The target was the LytTR family transcriptional regulator DNA-binding domain-containing protein from Telluribacter sp., possibly a single domain of it.

Target sequence: MRLLNQRHEATLVYIGSFTSIIPQEVIRLEAQRNYTLVYQANGRQLLVSRTLKVVEEALQVHIPLLRISRKEAINLMHVQKHLEDGDLLLHDQSRVTPSRRKVKTVKWHLLRKQLYH

Starting minibinder: EEVEDFVDDEEFRAIVEGMSEREIEDELEQWKEIARAAAEARGEDPAAIREGARLLRVTIRKIERLLALIDNPRILRELRYLLRVMKRLLRRLQ

The predicted pose of the binder on its target:
């Protein structure tokens, strides 16, 4: 049984464009020019009129976001597997590719996550 | 695929009720940039056209929800203008 409704637990964070979200539901963020597409665990996508940097900063204090390229940040809680080719498989089965500059950073964060859990 | 953007109606209302008119107007300024970007998407590759249409559909839906909640006449006029412009642009992209 999940903790009964955790009616005080669902913290909504405003991320712009008349949109608030539960940070733990975020799987990844994708930049689209000056706007951000937010991918959620329920399979839905939210489009907000804020840059990736701004949305990332709003959410980063709540979840372990890692920027893996100019266009993408991922929630480390939703990484299912780090594949041998360097790609990351996320819990929604999407597959993302870190930029070359981010490969060592991604490895470090995933190793650190694994060492604590 | 459905980029539906949205929090539920009660939550959307709560967000809007918590915003000042200035904050609402600031968001609408960002939406004017969406309209400009969509107007400039003409002649782009199919992916850019799909992206522009997606942005317009999401924004149009939010405008429609705001029209049900806002009672300031100046903001309503701006919302109605943006709605007309964005619907016209969306038709041109499809």
């Amino acid at each position: 049984m999940r903790l009964l409704n955790q009616r005080h637990e669902a913290t909504l964070v405003y991320i712009g464009s008349f949109t608030s979200i539960i940070p733990q539901e975020v799987i990844r963020l994708e930049a689209q020019r000056n706007y951000t597409l937010v991918y959620q665990a329920n399979g839905r996508q939210l489009l907000v009129s804020r840059t990736l940097k701004v949305v990332e900063e709003a959410l980063q204090v709540h979840i372990p976001l890692l920027r893996i390229s100019r266009k993408e940040a991922i929630n480390l809680m939703h990484v299912q597997k780090h594949l041998e080719d360097g790609d990351l498989l996320l819990h929604d089965q999407s597959r993302v590719t870190p930029s070359r500059r981010k490969v060592k950073t991604v490895k470090w964060h995933l190793l650190r996550k694994q060492l604590y859990h | 695929e459905e980029v539906e953007d949205f929090v539920d109606d009660e939550e959307f209302r709560a967000i809007v009720e918590g915003m000042s008119e200035r904050e609402i107007e600031d968001e609408l300024e960002q939406w004017k940039e969406i309209a400009r970007a969509a107007a400039e998407a003409r002649g782009e590759d199919p992916a850019a056209i799909r992206e522009g249409a997606r942005l317009l559909r999401v924004t149009i839906r939010k405008i429609e929800r705001l029209l049900a909640l806002i009672d300031n006449p100046r903001i309503l006029r701006e919302l109605r203008y943006l709605l007309r412009v964005m619907k016209r642009l969306l038709r041109r992209l499809q």

Nothing here was measured: all structures and effects on binding were predicted by computation.

Step 1 made E4R, E11D and I15V in the starting binder, which served as the template, the best design so far. Loop residue E4 had grazed target R44, Q45 and L46, while in helix 1, E11 had touched target L12 and I15 had rested on target Y14, F18, T19 and S20. Predicted binding was essentially unchanged, and the template stayed. R4 remained peripheral, D11 made no lasting contact, and V15 reached only Y14 and F18. Valine, branched and nonpolar like isoleucine, probably preserved the packing that mattered most.

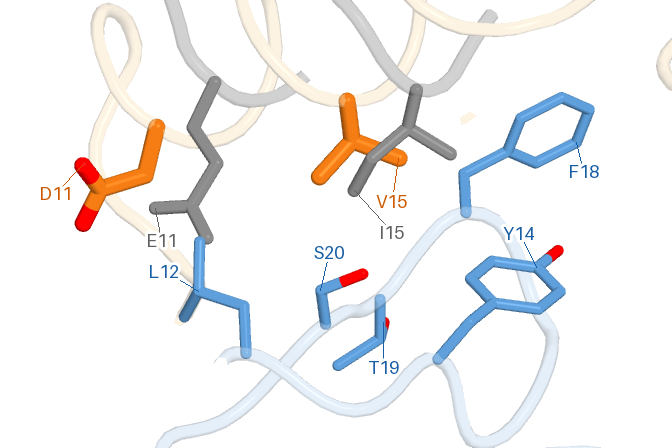
I15V and E11D near target L12, Y14, F18, T19 and S20, with old side chains gray, new ones orange and target residues blue. Throughout, dashed lines are the polar contacts of just the one model drawn; the text follows the consensus of the predictions, so the two can differ.

Step 2 combined W31F in helix 2 with G52Q and T59F in helix 3. W31 had lain against target F18, and the other two had made no stable target contact. The result was a predicted gain, and all three edits entered the template. F31 touched target S17 as well as F18, Q52 brushed target R33, and F59 covered target L47 and S49, although binder K62 lost a hydrogen bond to S17. The ring at 59 plausibly buried surface that threonine could not reach, but no edit was tested alone.

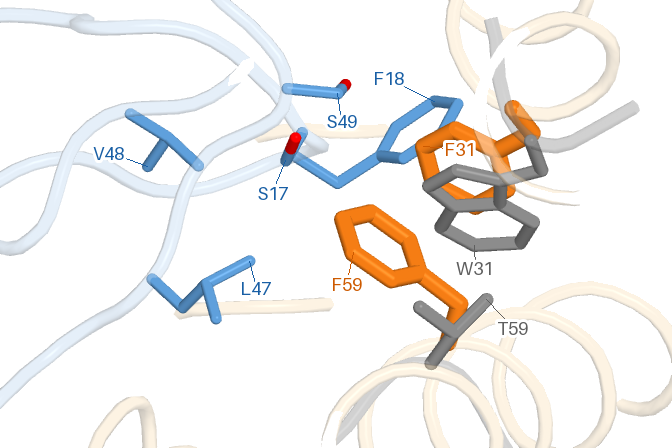
W31F and T59F beside target S17, F18, L47, V48 and S49.

Step 3 tried F6E and L28W. Loop residue F6 had lain along the target strand at R44, Q45 and L46, and L28 in helix 2 had only skimmed target F18. The pair was expected neither to help nor to hurt and was dropped. E6 barely reached L46, and W28 had no lasting target contact. New contacts elsewhere, including a hydrogen bond from binder R54 to target Q45, may have offset the lost packing.

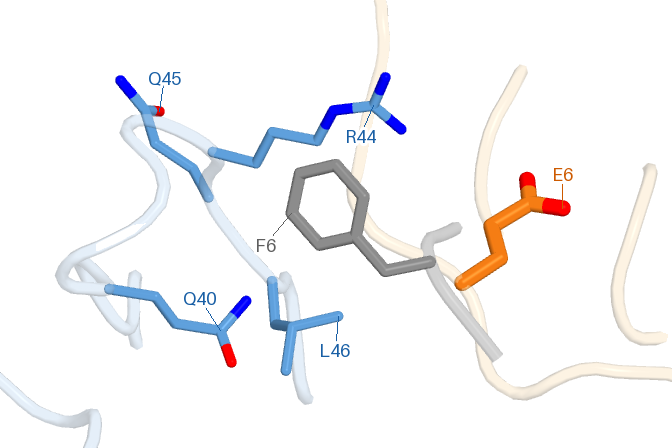
F6E beside target Q40, R44, Q45 and L46.

Step 4 paired I15D with F59Y. I15 had sat on target Y14, F18, T19 and S20, and F59 on target L47 and S49. A large predicted loss followed, leaving the template as it was. D15 hydrogen-bonded to S20 but gave up F18 and T19, while Y59 hydrogen-bonded to target S17 and S49. Both edits put polar groups into packed positions, where the new bonds may not have repaid the cost of shedding water.

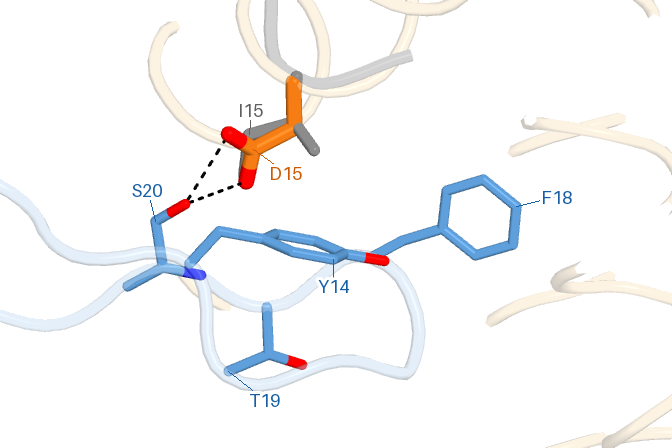
I15D among target Y14, F18, T19 and S20.

Step 5 introduced E27N and L66H. From helix 2, E27 had hydrogen-bonded to target Y14 and the S17 backbone, touched G16 and F18, and formed a salt bridge with R50. L66 in helix 3 had leaned on target F18. These edits were expected to hurt badly and were discarded. The complex could not be modelled reliably, so new contacts were unknown. Asparagine lacks the reach and charge of glutamate, and histidine is more polar than leucine, so either could have been responsible.

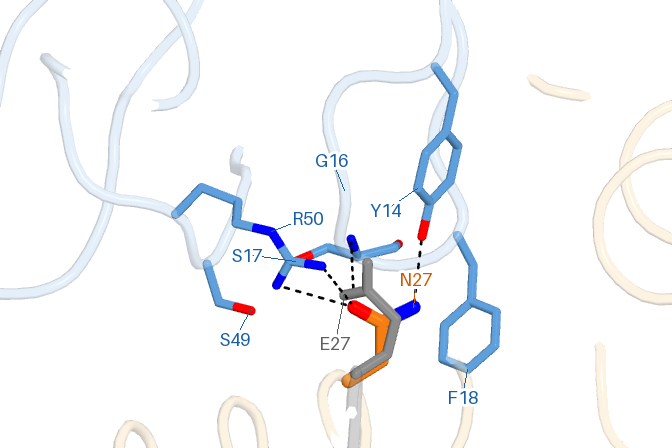
E27N with target Y14, G16, S17, F18, S49 and R50.

Step 6 made F6Q and Q30H. F6 had covered target R44, Q45 and L46, and Q30 in helix 2 had been just within reach of target S49 and R50. The pair was expected to help and became part of the template. Q6 hydrogen-bonded to target N42 while still touching R44 and L46. H30 lay against R50 and hydrogen-bonded to it and to the S49 backbone. Both side chains seemed suited to these polar edges of the site, though their shares of the gain could not be separated.

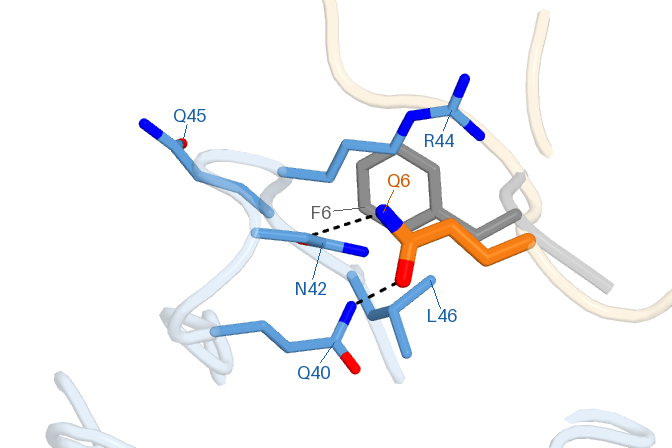
F6Q near target Q40, N42, R44, Q45 and L46.

Step 7 tested M19R, in the loop after helix 1, and I24V, in helix 2. Both original residues had pressed on target F18. This gave a predicted loss, and neither edit was kept. R19 touched target Y14 and F18, and V24 still met F18, so the contacts alone did not explain the result. A charge beside the ring, or a smaller side chain against it, may have weakened its nonpolar enclosure.

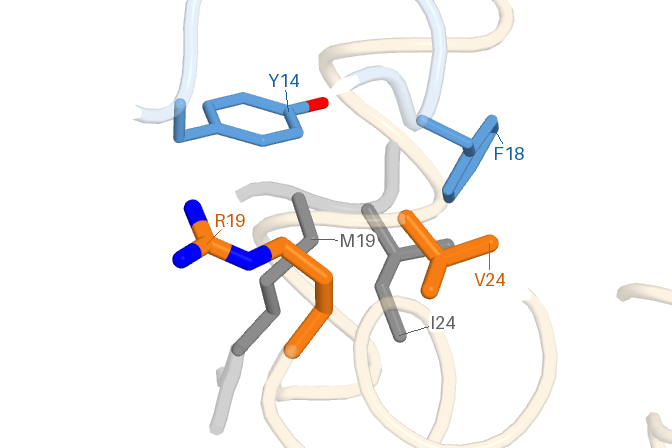
M19R and I24V around target Y14 and F18.

Step 8 combined F12H with F59Y. F12 in helix 1 had contacted target F18, and F59 now rested on target S17 and S49. The predicted loss was large, and the template stood. H12 still touched F18 and Y59 hydrogen-bonded to both serines, but binder K62 lost its bond to the S17 backbone and binder I34 came away from S49. Tyrosine at 59 had now appeared in two large losses, suggesting that its hydroxyl disturbed this loop region, although each time another edit had also made the surroundings of F18 more polar.

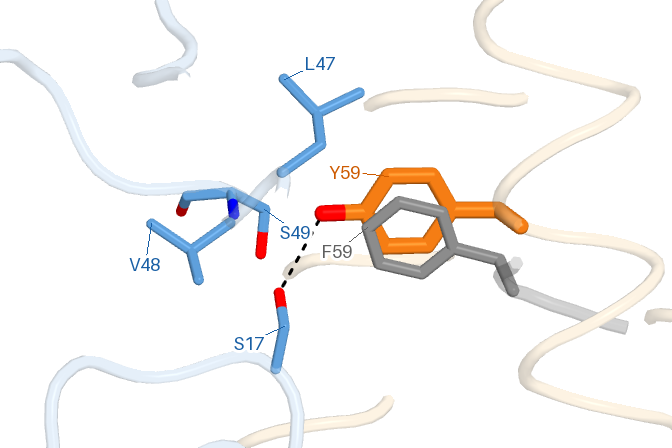
F59Y beside target S17, L47, V48 and S49.

Step 9 brought in I15F and I34V. I15 had spanned target Y14, F18, T19 and S20, and I34 in helix 2 had touched target S49. Together they were expected to hurt severely and were rejected. F15 held on to Y14 and F18 but traded T19 and S20 for target M1. V34 met target Y35 instead of S49, and binder E51 lost its hydrogen bond to Y35. Since valine had been tolerated at 15, the ring may have been too bulky, though the edit at 34 could also have contributed.

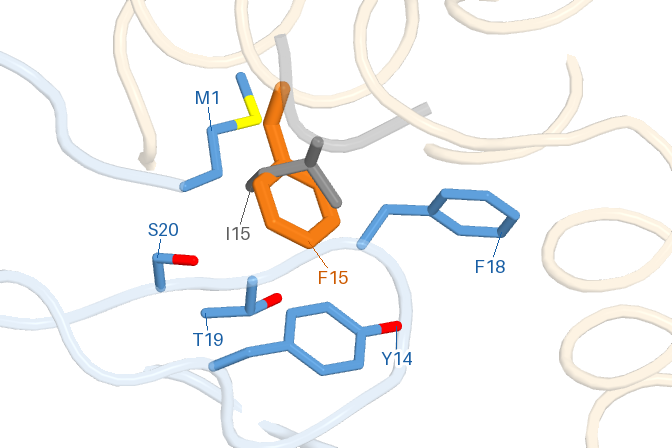
I15F with target M1, Y14, F18, T19 and S20.

Step 10 made Q6L, I15E and E27Y. Q6 had hydrogen-bonded to target N42, I15 had lain over target F18 and its neighbors, and E27 had linked target Y14, S17 and R50. The outcome was a large predicted loss, and all three were dropped. No dependable binding pose emerged. Likely causes included putting a charge in the nonpolar position at 15 and removing the one that paired with R50.

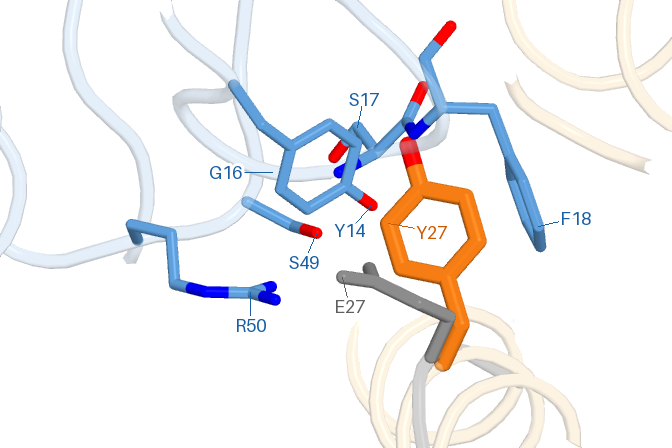
E27Y, overlaid on the earlier design's pose, with target Y14, G16, S17, F18, S49 and R50.

Step 11 placed E27P and I34E in helix 2, where E27 had held its polar network with target Y14, S17 and R50, and I34 had leaned on target S49. This was expected to hurt greatly, so the template was retained. The binder could not be placed with confidence. Proline cannot make glutamate's polar contacts and tends to break helices, and the added charge at 34 may have compounded the damage.

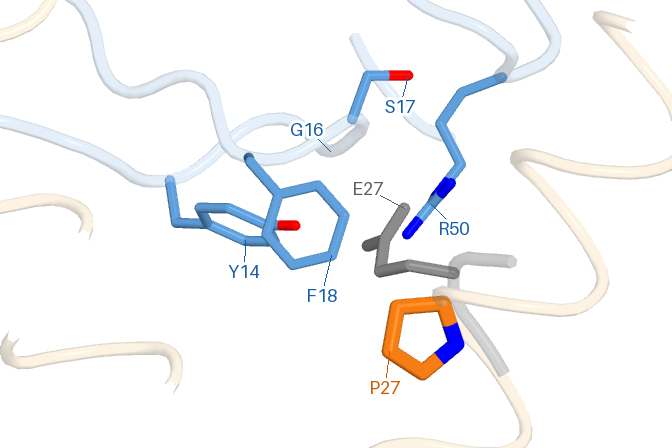
E27P, superimposed on the earlier design's pose, near target Y14, G16, S17, F18 and R50.

Step 12 paired E27M with K62E. E27 had bonded to target Y14, S17 and R50, while K62 in helix 3 had hydrogen-bonded to target T19 and the S17 backbone. The edits produced a large predicted loss and were set aside. The pose was too uncertain to assign contacts. Methionine cannot form the salt bridge, and glutamate cannot donate hydrogen bonds as lysine does. Every replacement of E27 had now accompanied a large loss, pointing to a need for its carboxylate, though it was never edited alone.

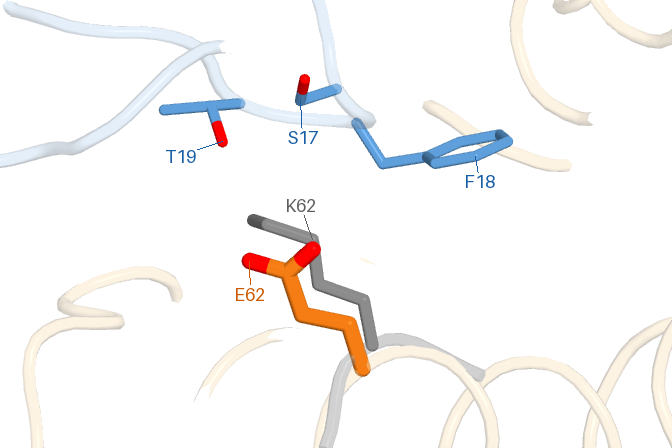
K62E, laid over the earlier design's pose, beside target S17, F18 and T19.

Step 13 made V3A and A37G. V3, in the N-terminal loop, had touched target Q45 and L47, and A37 in helix 2 had grazed target N34. A predicted gain carried both into the template. A3 only brushed Q45, and G37 stayed at the fringe of N34. The contacts offered no clear explanation, as neither smaller residue added an interaction.

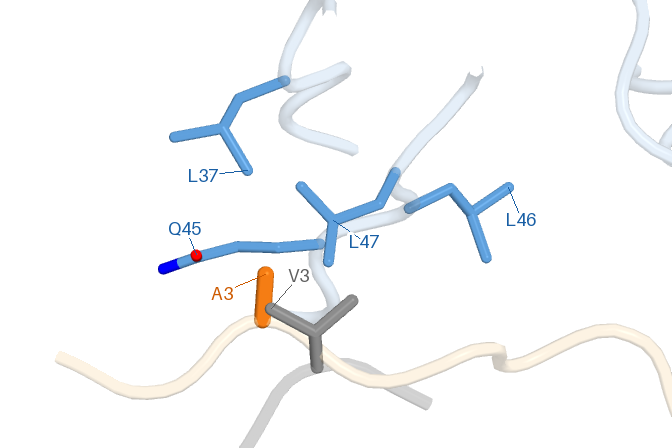
V3A near target L37, Q45, L46 and L47.

Step 14 tried V7I and E51R. Loop residue V7 had rested on target T19, and E51 in helix 3 had touched and hydrogen-bonded to target Y35. The combination was expected to help and was adopted. I7 stayed on T19, while R51 only skimmed target Q32 and Y35. Binder F31 also picked up contact with target S17, and binder R54 with target Q45. The larger isoleucine or these small adjustments may have improved the fit, and the bond to Y35 appeared dispensable.

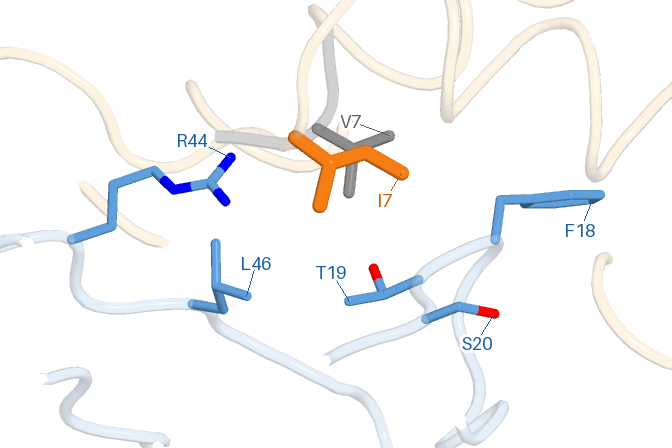
V7I among target F18, T19, S20, R44 and L46.

Step 15 introduced E11Q in helix 1 and E21P in helix 2, where neither glutamate had a persistent target contact in the template. There was no appreciable predicted change, and the edits were not kept. Q11 hydrogen-bonded to the backbone of target S20, and P21 stayed clear of the target. A bond at the rim, in competition with water, probably added little.

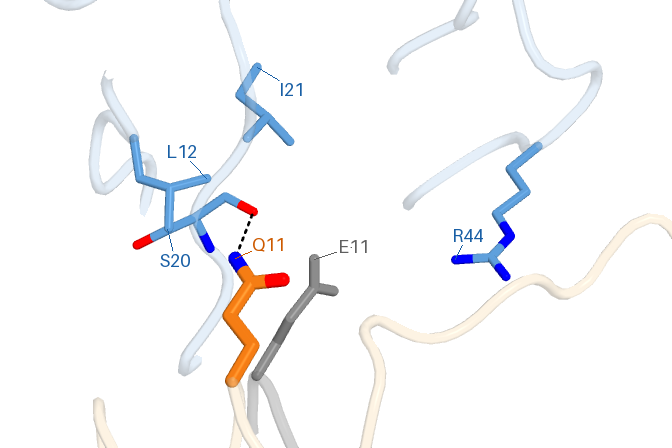
E11Q near target L12, S20, I21 and R44.

Step 16 combined D5M with L66P. Loop residue D5 had lightly touched target Q45, L46 and L47, and L66 had sat against target F18. The pair was expected to hurt substantially and was discarded. M5 made no stable contact. P66 still touched F18, but binder I24 lost that ring, and binder I7 and I15 lost target T19. Proline may have distorted helix 3 and loosened the packing around F18, although the effect of D5M was not isolated.

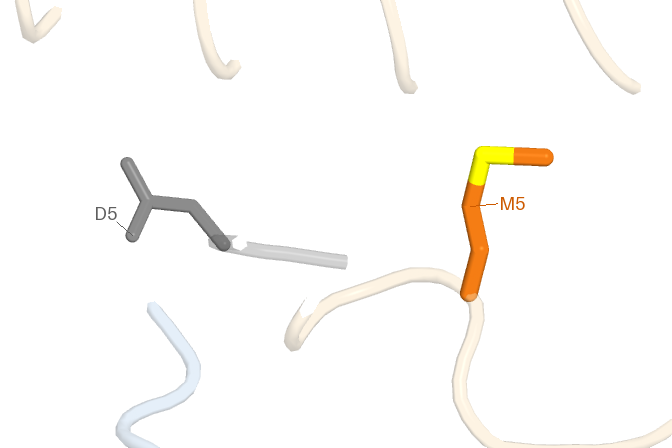
D5M, with the old binder overlaid on the new pose and no target residue near enough to draw.

Step 17 made E11Q, R54Y and R92E. R54 in helix 3 had lain against target Q45 and hydrogen-bonded to it, whereas E11 and R92, the latter in helix 4, had no lasting target contact. The predicted effect was a loss, and the template did not change. Q11 again bonded to the target S20 backbone, Y54 moved onto target L47, and E92 remained off the interface. Losing the bond to Q45 was the likeliest cause, since E11Q had been tolerated before, but an effect of the charge reversal at 92 could not be excluded.

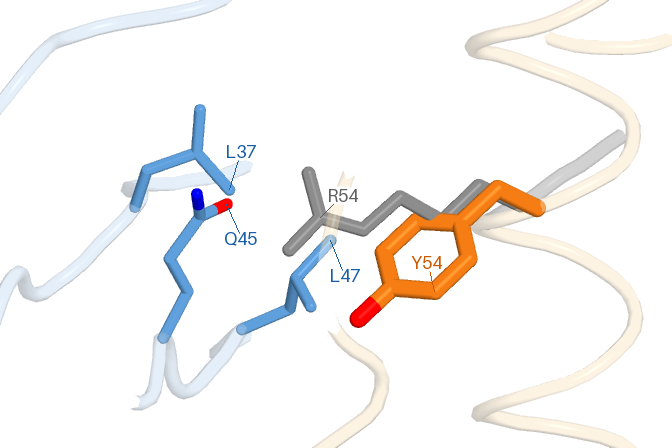
R54Y beside target L37, Q45 and L47.

Step 18 paired E11Q with L55V. E11 had been free of stable target contacts, and L55 in helix 3 had rested on target Y35 and L47. Predicted binding stayed about level, so neither edit was adopted. Q11 touched target L12 this time, and V55 kept both of leucine's partners, suggesting that a smaller aliphatic side chain was enough there.

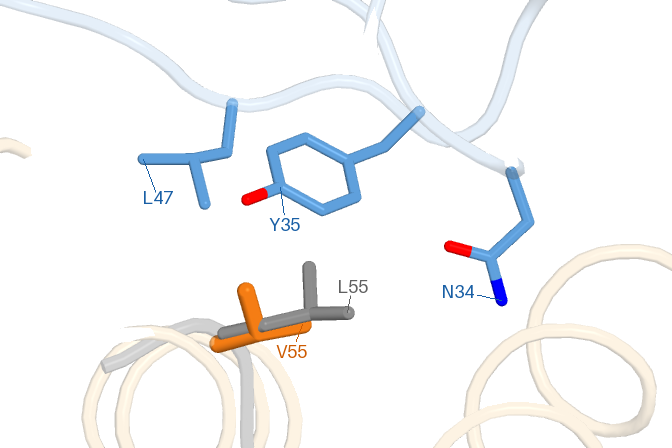
L55V with target N34, Y35 and L47.

The best design overall was the template from step 14, carrying V3A, F6Q, V7I, Q30H, W31F, A37G, E51R, G52Q and T59F. It represented a large predicted gain over the starting binder, and its interface was modelled with confidence.

Final sequence: EEAEDQIDDEEFRAIVEGMSEREIEDELEHFKEIARGAAEARGEDPAAIRRQARLLRVFIRKIERLLALIDNPRILRELRYLLRVMKRLLRRLQ

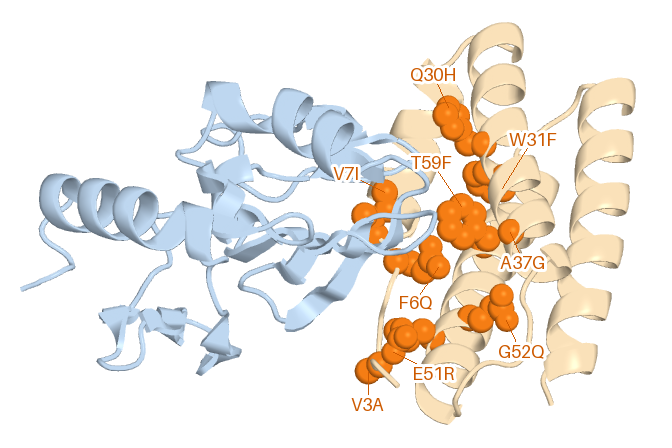
The whole final complex, with the target pale blue, the binder pale orange and side chains that differ from the start shown as orange spheres.

The predictions favored a binder that enclosed the target's loop residue F18 in nonpolar side chains, supplied here by F12, I15, V16, M19, I24, F31 and L66. Position 15 suited a branched aliphatic residue, either isoleucine or valine. Beside this cluster, the favored designs kept glutamate at 27 for target Y14, S17 and R50, and lysine at 62 for target S17 and T19.

Farther out, they had phenylalanine at 59 and isoleucine at 34 against target S49, isoleucine at 7 on target T19, and aliphatic residues at 55 and 58 over target L47. Polar residues served the edges: binder Q6 at target R44, H30 at target S49 and R50, R54 at target Q45, and E44 in a salt bridge with target R33.

With the caveat that edits always came in groups, the predictions argued against replacing binder E27 or K62, adding charge or polarity around target F18, and using a bulky ring at 15, tyrosine at 59 or proline at interface positions within helices. Extra hydrogen bonds did not reliably bring a predicted gain, particularly when they came at the expense of nonpolar packing.